# Substitutions in a nanobody against an Actinomycetes HD domain-containing protein

Target, an HD domain-containing protein from Actinomycetes: MGELVVWAREAAEQMLADALPVRWRHVQAVAEKAGTVAGLVPDGDAELLIAAAWLHDIGYAADLAVTGLHALDGGRWLRDVGQSMRLASLVAHHSCATFEAAERGLAEVLNSEFEQEESITADALWYSDMTTGPDGRSMDVQARLAEVDQRYGPDHLVTRFWVRARPTLFAAIARVEAVRQPM

Starting nanobody (VHH): QVQLVESGGGLVQAGGSLRLSCAASGRILGINDMGWFRQAPGKEREFVAAIDLIGGSTYYADSVKGRFTISRDNAKNTVYLQMNSLKPEDTAVYYCAASLSRFGYIDDANAVDYWGQGTQVTVSS

Structure prediction before any mutation:
Amino acid sequence: MGELVVWAREAAEQMLADALPVRWRHVQAVAEKAGTVAGLVPDGDAELLIAAAWLHDIGYAADLAVTGLHALDGGRWLRDVGQSMRLASLVAHHSCATFEAAERGLAEVLNSEFEQEESITADALWYSDMTTGPDGRSMDVQARLAEVDQRYGPDHLVTRFWVRARPTLFAAIARVEAVRQPM
Amino acid sequence: QVQLVESGGGLVQAGGSLRLSCAASGRILGINDMGWFRQAPGKEREFVAAIDLIGGSTYYADSVKGRFTISRDNAKNTVYLQMNSLKPEDTAVYYCAASLSRFGYIDDANAVDYWGQGTQVTVSS
């Protein structure tokens, strides 16, 4: 286990495990899944992907929450503690964060501070996060989004941003699945 | 660092009404949903009602729909559960719940990030 991954795991544990045990369970499962798909990314990116998976929800920690958009708050913290801008940007933009930012009036801030990369590495992070439920079990993202829409209706913040993010999210998942199962 | 404090529980006759309150305090930034669960003796904790703190949409378990109303006061960081037409089977400890999840998992006890201490509601025949 590389030094970056060890640091990321320890930081996530320190910030989440006691105060937010549900987030801690989720993050562990996402990091495990990122490990199972790390072979799909360039060799130099495997450690980065796994570290980003450990850190993607760190912005939920109360001491780090400034805007309430956890992706942005996590990315800012990583930048401020001296981690690479690429790691900070993967965390800041994880799982269609730009669309959630738009619903919160934070899209301009997010996009001006952090560049969203287009890569199989970012796709693998989004895949790992979005196919993992809060209890750590694998889940079908399409079925989950349909459930959210049916259960909470069009006015819920979550529903509004996922309706707009759906094509981008499914394209990222499809790219990962295509590489895992080549024809 | 988030505390949820319930109040308003008590003893009430069947057919009566009761209003529960849950005040959130501390580092509450990022909470998306708040709601209520209940647990009767010998039973699992079950979902009752929730409200989206951003958009104000409300959600109810089938067993309470039409009788219970959840509402919020954003200025006080407080949610309320108005319980009307109470039945003996509504007797339970009622727990306030809050979720940080962006997927709207407030109705899943395993996805609740913060719990209150509970307040007893007893409905006599």

The site spans target helices and loops. Nanobody CDR3 reaches target M130, R144, F161 and W162 and the acidic E100 and D129. CDR1 lies along target A62 and A65–G68, and CDR2 meets target Y152, H156 and L157.

All structures and binding effects described here are inferred by computation, not observed. Numbering is sequential along each chain rather than by an antibody scheme. Each trial modifies, and is compared with, the template, the best design so far.

## Trial 1: F103L

F103L gives a better predicted binder and enters the template. The CDR3 leucine keeps phenylalanine's contacts with target M130 and W162 and its backbone hydrogen bond to R144, while trading packing against R144 for M139. A smaller, flexible hydrophobic group may fit better between the methionines.

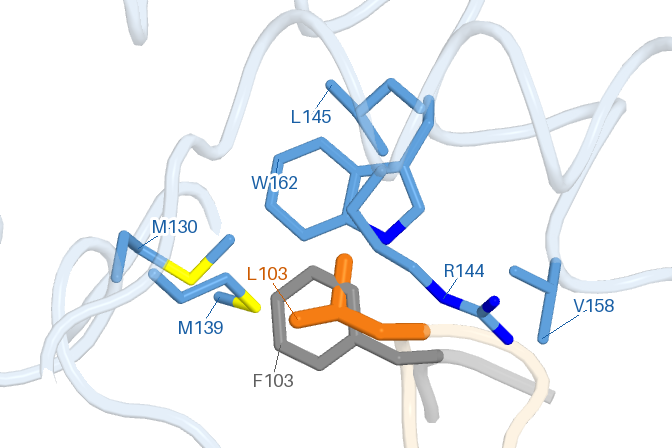
F103L (old side chain gray, new orange) among target M130, M139, R144 and W162 (blue). Each close-up shows one of several predicted models, with close polar atoms joined by dashes; the description keeps to bonds found in a majority of the models.

## Trial 2: G104L

With G104L, the nanobody is a poorer predicted binder. The CDR3 glycine hydrogen-bonds through its backbone to target R144 and Y152. Leucine adds packing against R144 and W162 but loses the Y152 bond, and the nanobody repositions, suggesting little room for a side chain.

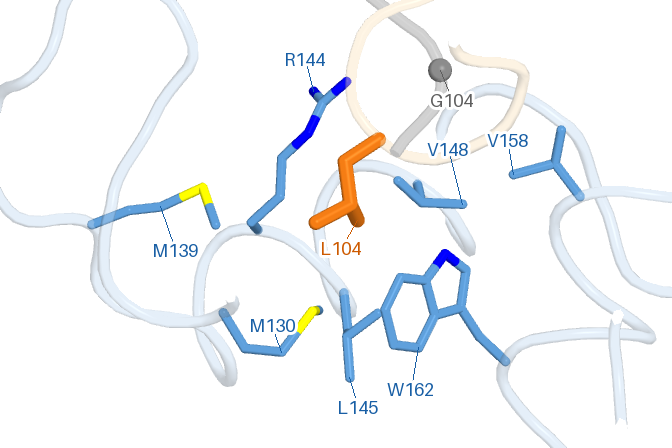
G104L near target R144 and W162.

## Trial 3: Y59V and R102N

Y59V with R102N yields a comparable predicted binder, and the template stands. In CDR2, valine keeps target Y152 but loses R151. In CDR3, asparagine replaces the salt bridge to target E100 with a hydrogen bond and loses H70 and S95, retaining F161 and the backbone bond to W162. These retained contacts may suffice, or the substitutions may offset each other.

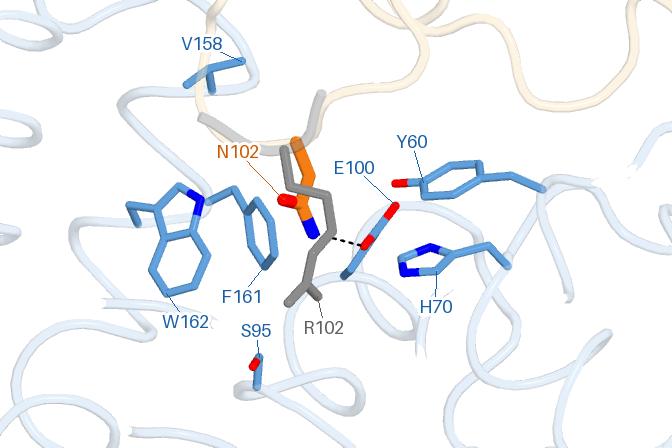
R102N near target E100, F161 and W162.

## Trial 4: Y59E and Y105V

A poorer predicted binder results from Y59E with Y105V. Glutamate gives up tyrosine's packing against target R151 and Y152 without forming a salt bridge. Valine in CDR3 touches target V148 instead of P134 and R144. Losing either aromatic surface could be responsible.

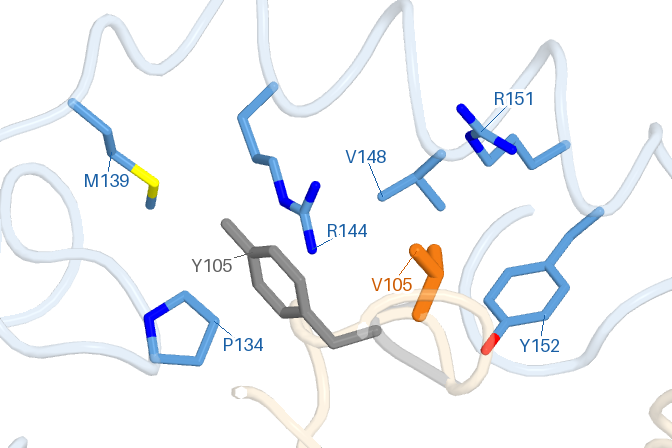
Y105V near target P134, R144 and V148.

## Trial 5: L29P and G30H

L29P and G30H together make a better predicted binder, and both are carried forward. In CDR1, proline keeps target A65 but loses V66. Histidine rests against target Y60, A62 and A65, where glycine only grazed Y60 and G68. The added surface, or stiffening by proline, may explain the gain.

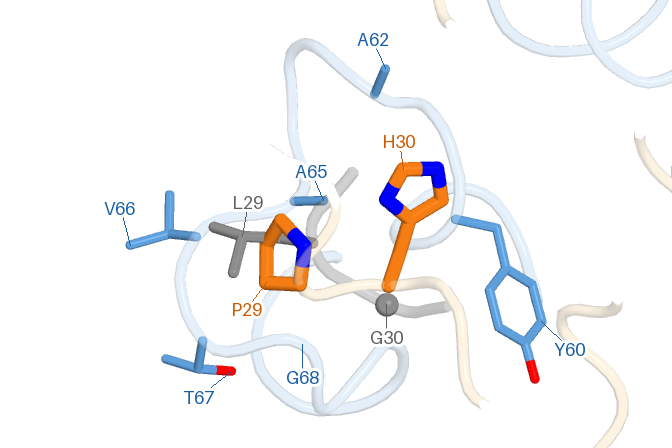
L29P and G30H beside target Y60, A62, A65 and V66.

## Trial 6: I54L and Y59M

The I54L, Y59M variant is a better predicted binder and becomes the template. Leucine in CDR2 meets target L157 as isoleucine did, while methionine keeps Y152 and releases R151. Nanobody Y105 and I106 gain backbone hydrogen bonds to target Y152, so the benefit may lie indirectly in the seating of CDR3.

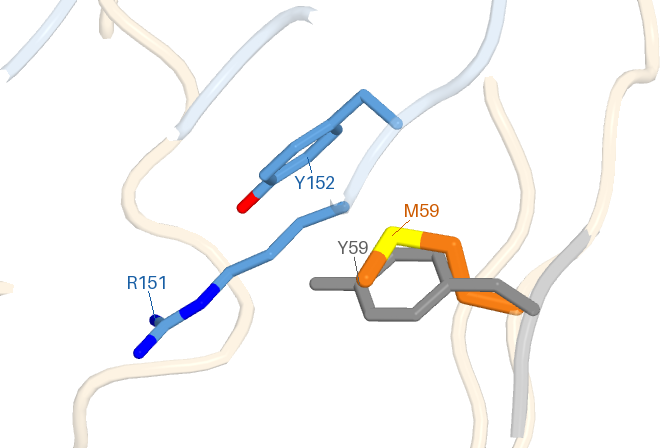
Y59M beside target R151 and Y152.

## Trial 7: P29F and S57N

Combining P29F and S57N produces a much poorer predicted binder. Phenylalanine extends from target A65 to V66 and G68, and asparagine in CDR2 adds a hydrogen bond to the target D155 backbone. However, nanobody H30 loses target A62, and D52 and Y105 lose hydrogen bonds. The local gains appear to unsettle other contacts.

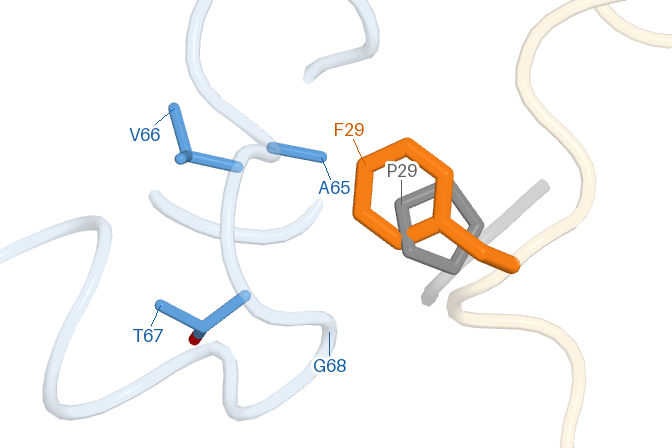
P29F along target A65, V66 and G68.

## Trial 8: L100G and Y105R

L100G with Y105R is a much poorer predicted binder. Glycine in CDR3 preserves the backbone bond to target Y60 but removes leucine's hydrophobic contact with L20 and Y60. Arginine keeps tyrosine's contacts while placing a positive charge beside target R144. Lost packing and repulsion are both plausible costs.

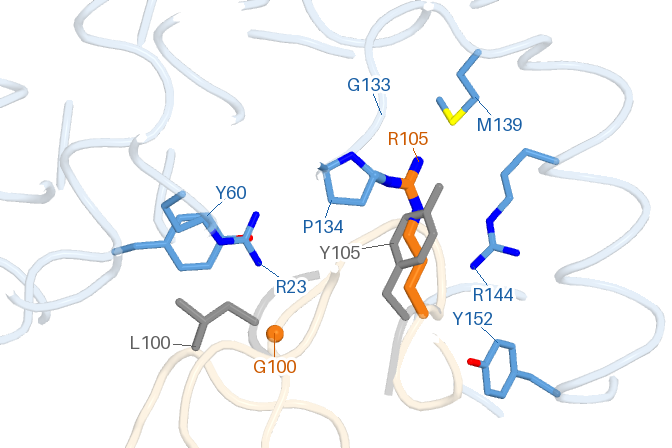
L100G and Y105R near target Y60, P134 and R144.

## Trial 9: G104F

G104F alone makes a much poorer predicted binder. Glycine's backbone bonds to target R144 and Y152 disappear, and the ring lies against R23, H26, G133 and P134 instead. As with leucine, the added bulk seems incompatible with the loop's close approach.

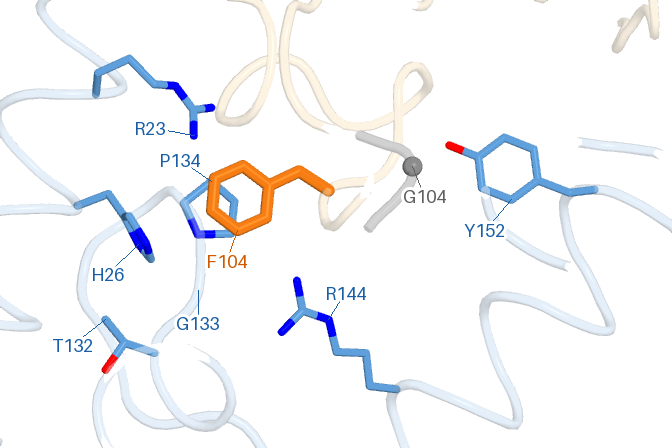
G104F near target R23, H26, G133 and P134.

## Trial 10: H30W and M59Q

H30W and M59Q leave the nanobody a much poorer predicted binder. Tryptophan exchanges target Y60, A62 and A65 for G68, perhaps being too large for histidine's place. The more polar glutamine only brushes target Y152, and nanobody Y105 loses its backbone bond to that residue.

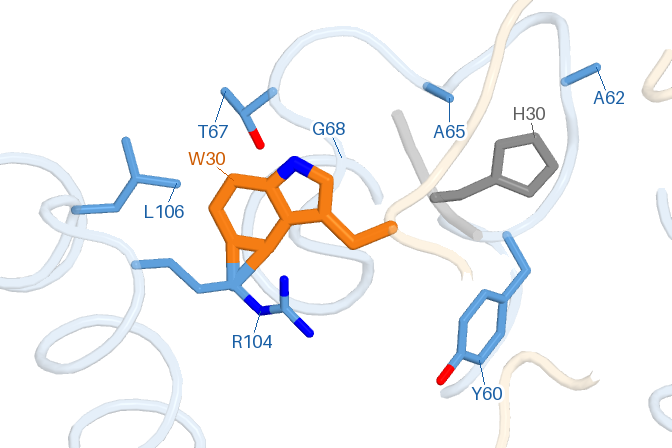
H30W near target Y60, A62, A65 and G68.

## Trial 11: L103I and G104S

The pair L103I and G104S gives a much poorer predicted binder. Isoleucine keeps target M130 and W162 but swaps M139 for F161, and both positions lose their backbone hydrogen bonds to the target. Branching near the backbone at 103, or even a small side chain at 104, may distort the loop.

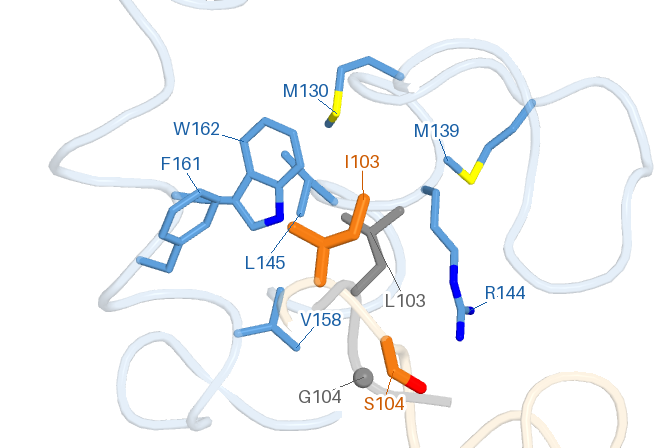
L103I and G104S near target M130, R144, F161 and W162.

## Trial 12: H30G and L103F

Restoring two starting residues, through H30G and L103F, yields a much poorer predicted binder. Glycine forfeits histidine's contacts with target Y60, A62 and A65. Phenylalanine trades target M139 for R144 and F161, and nanobody R102 loses its backbone bond to target W162. The result agrees with trials 1 and 5.

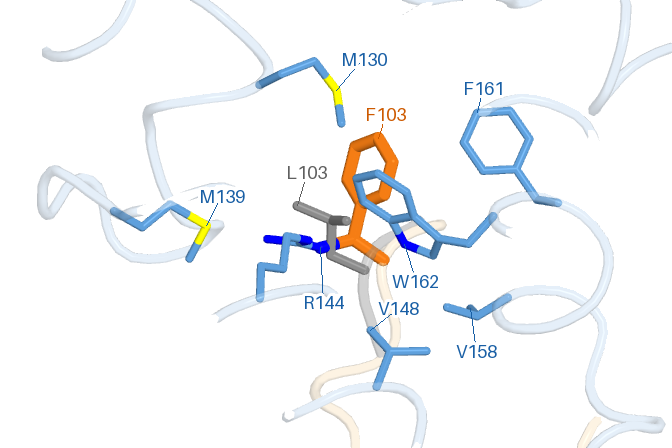
L103F among target M130, M139, F161 and W162.

## Trial 13: R102I and G104R

With R102I and G104R, the design is a much poorer predicted binder. Isoleucine touches target E100 and L157 but cannot reproduce the salt bridges to E100 and D129. The arginine introduced at 104 loses glycine's backbone bonds and approaches the like-charged target R23. The binding orientation also changes, and either substitution could contribute.

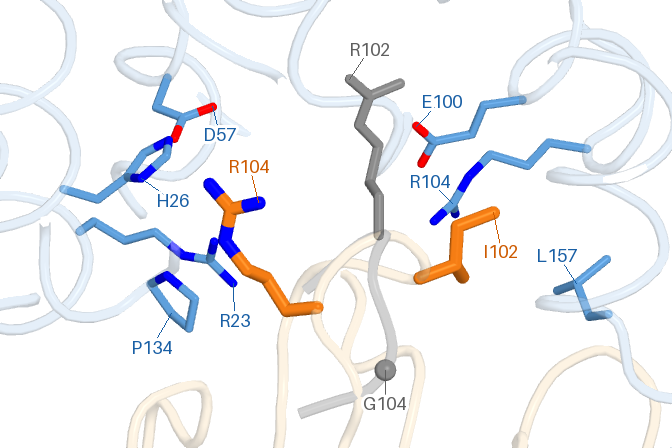
R102I and G104R near target R23, E100, P134 and L157.

## Trial 14: D33N and Y105L

A much poorer predicted binder comes from D33N with Y105L. In CDR1, aspartate hydrogen-bonds to target H156, whereas the neutral asparagine finds no lasting partner. Leucine keeps target R144 and gains V148, but loses P134 and the backbone bond to Y152. The two effects cannot be separated.

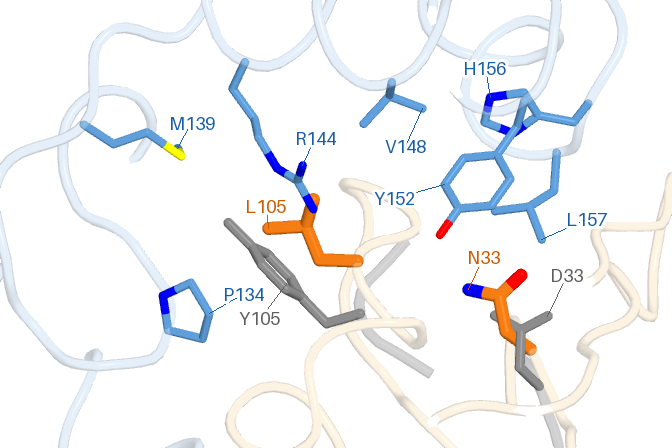
D33N and Y105L near target P134, R144, V148 and H156.

## Trial 15: L100H and Y114D

L100H plus Y114D makes a much poorer predicted binder. Histidine keeps target Y60 but loses L20, and aspartate at the end of CDR3 scarcely reaches L20, which tyrosine covered. These more polar residues probably leave the target leucine without a hydrophobic partner.

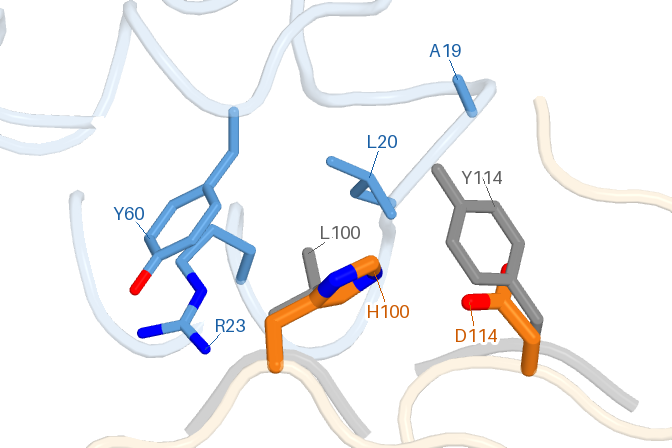
L100H and Y114D near target L20 and Y60.

## Trial 16: D33L and A111V

The D33L, A111V variant is a poorer predicted binder. Leucine cannot make aspartate's hydrogen bond to target H156, while valine in CDR3 meets target P134 as alanine did. The missing bond is the likelier cost, though the pairing leaves this uncertain.

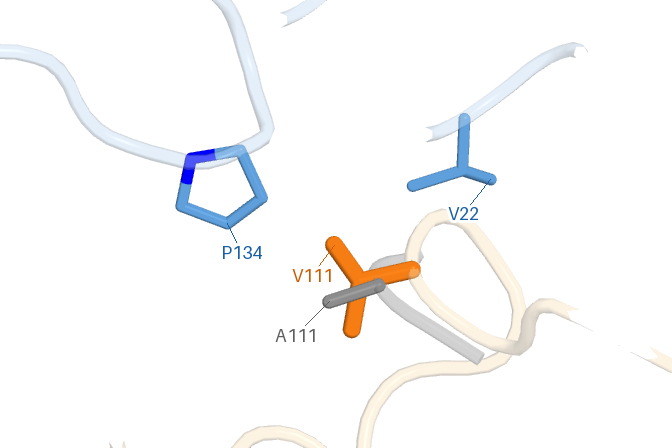
A111V beside target V22 and P134.

## Trial 17: D33S

On its own, D33S gives a much poorer predicted binder. The shorter, uncharged serine loses target H156, and nanobody H30, D52 and Y105 also lose contacts. Aspartate therefore seems to help position the wider interface. The contacts do not explain the smaller penalty in trial 16.

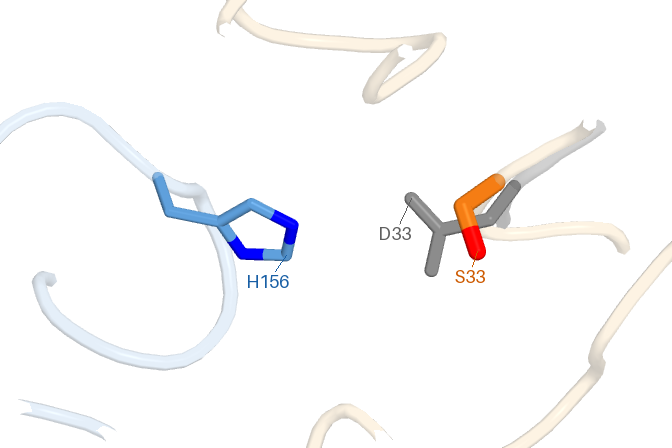
D33S near target H156.

## Trial 18: D33R and Y114N

D33R with Y114N is a much poorer predicted binder. The long, positive arginine merely skims target Y152, H156 and V158, without aspartate's hydrogen bond. Asparagine abandons tyrosine's contact with target L20. Both losses echo earlier trials and may contribute.

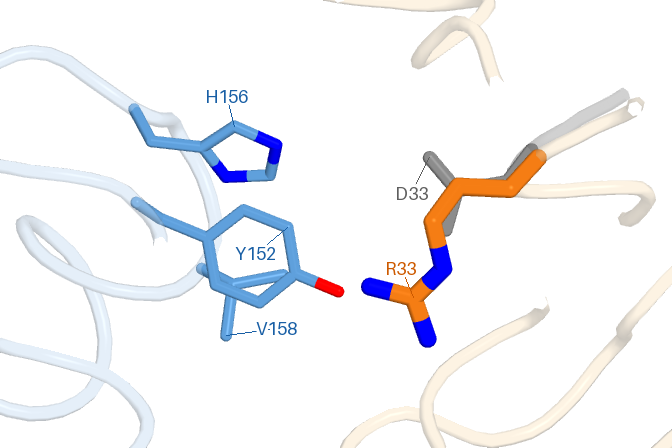
D33R near target Y152, H156 and V158.

## Final design and target preferences

The best design is that of trial 6, carrying L29P, G30H, I54L, Y59M and F103L. It is a much better predicted binder than the starting nanobody, with a confidently modelled interface.

Final nanobody: QVQLVESGGGLVQAGGSLRLSCAASGRIPHINDMGWFRQAPGKEREFVAAIDLLGGSTMYADSVKGRFTISRDNAKNTVYLQMNSLKPEDTAVYYCAASLSRLGYIDDANAVDYWGQGTQVTVSS

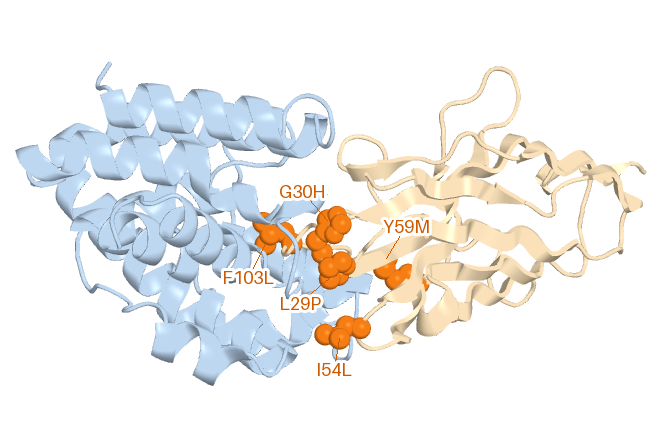
The final complex, with the target pale blue, the nanobody pale orange and substituted side chains as orange spheres.

Single substitutions give the clearest guidance. The predictions favor leucine over phenylalanine at nanobody 103, among target M130, M139 and W162. They favor glycine at 104, whose backbone bonds to target R144 and Y152, and aspartate at 33, facing target H156.

Paired substitutions support the rest less directly. The predictions favor nanobody P29 and H30 against the target surface around A65, and L54 and M59 against target L157 and Y152. They also favor hydrophobic L100 and Y114 over target L20, and aromatic Y105 across target P134 and R144. Nanobody R102 complements target E100 and D129, although asparagine is tolerated alongside Y59V.

Changes to avoid, on these predictions, are a side chain at 104, replacement of D33, polar residues over target L20, and positive charge near target R23 or R144. Extra local contacts appear to offer little when they displace the existing hydrogen bonds.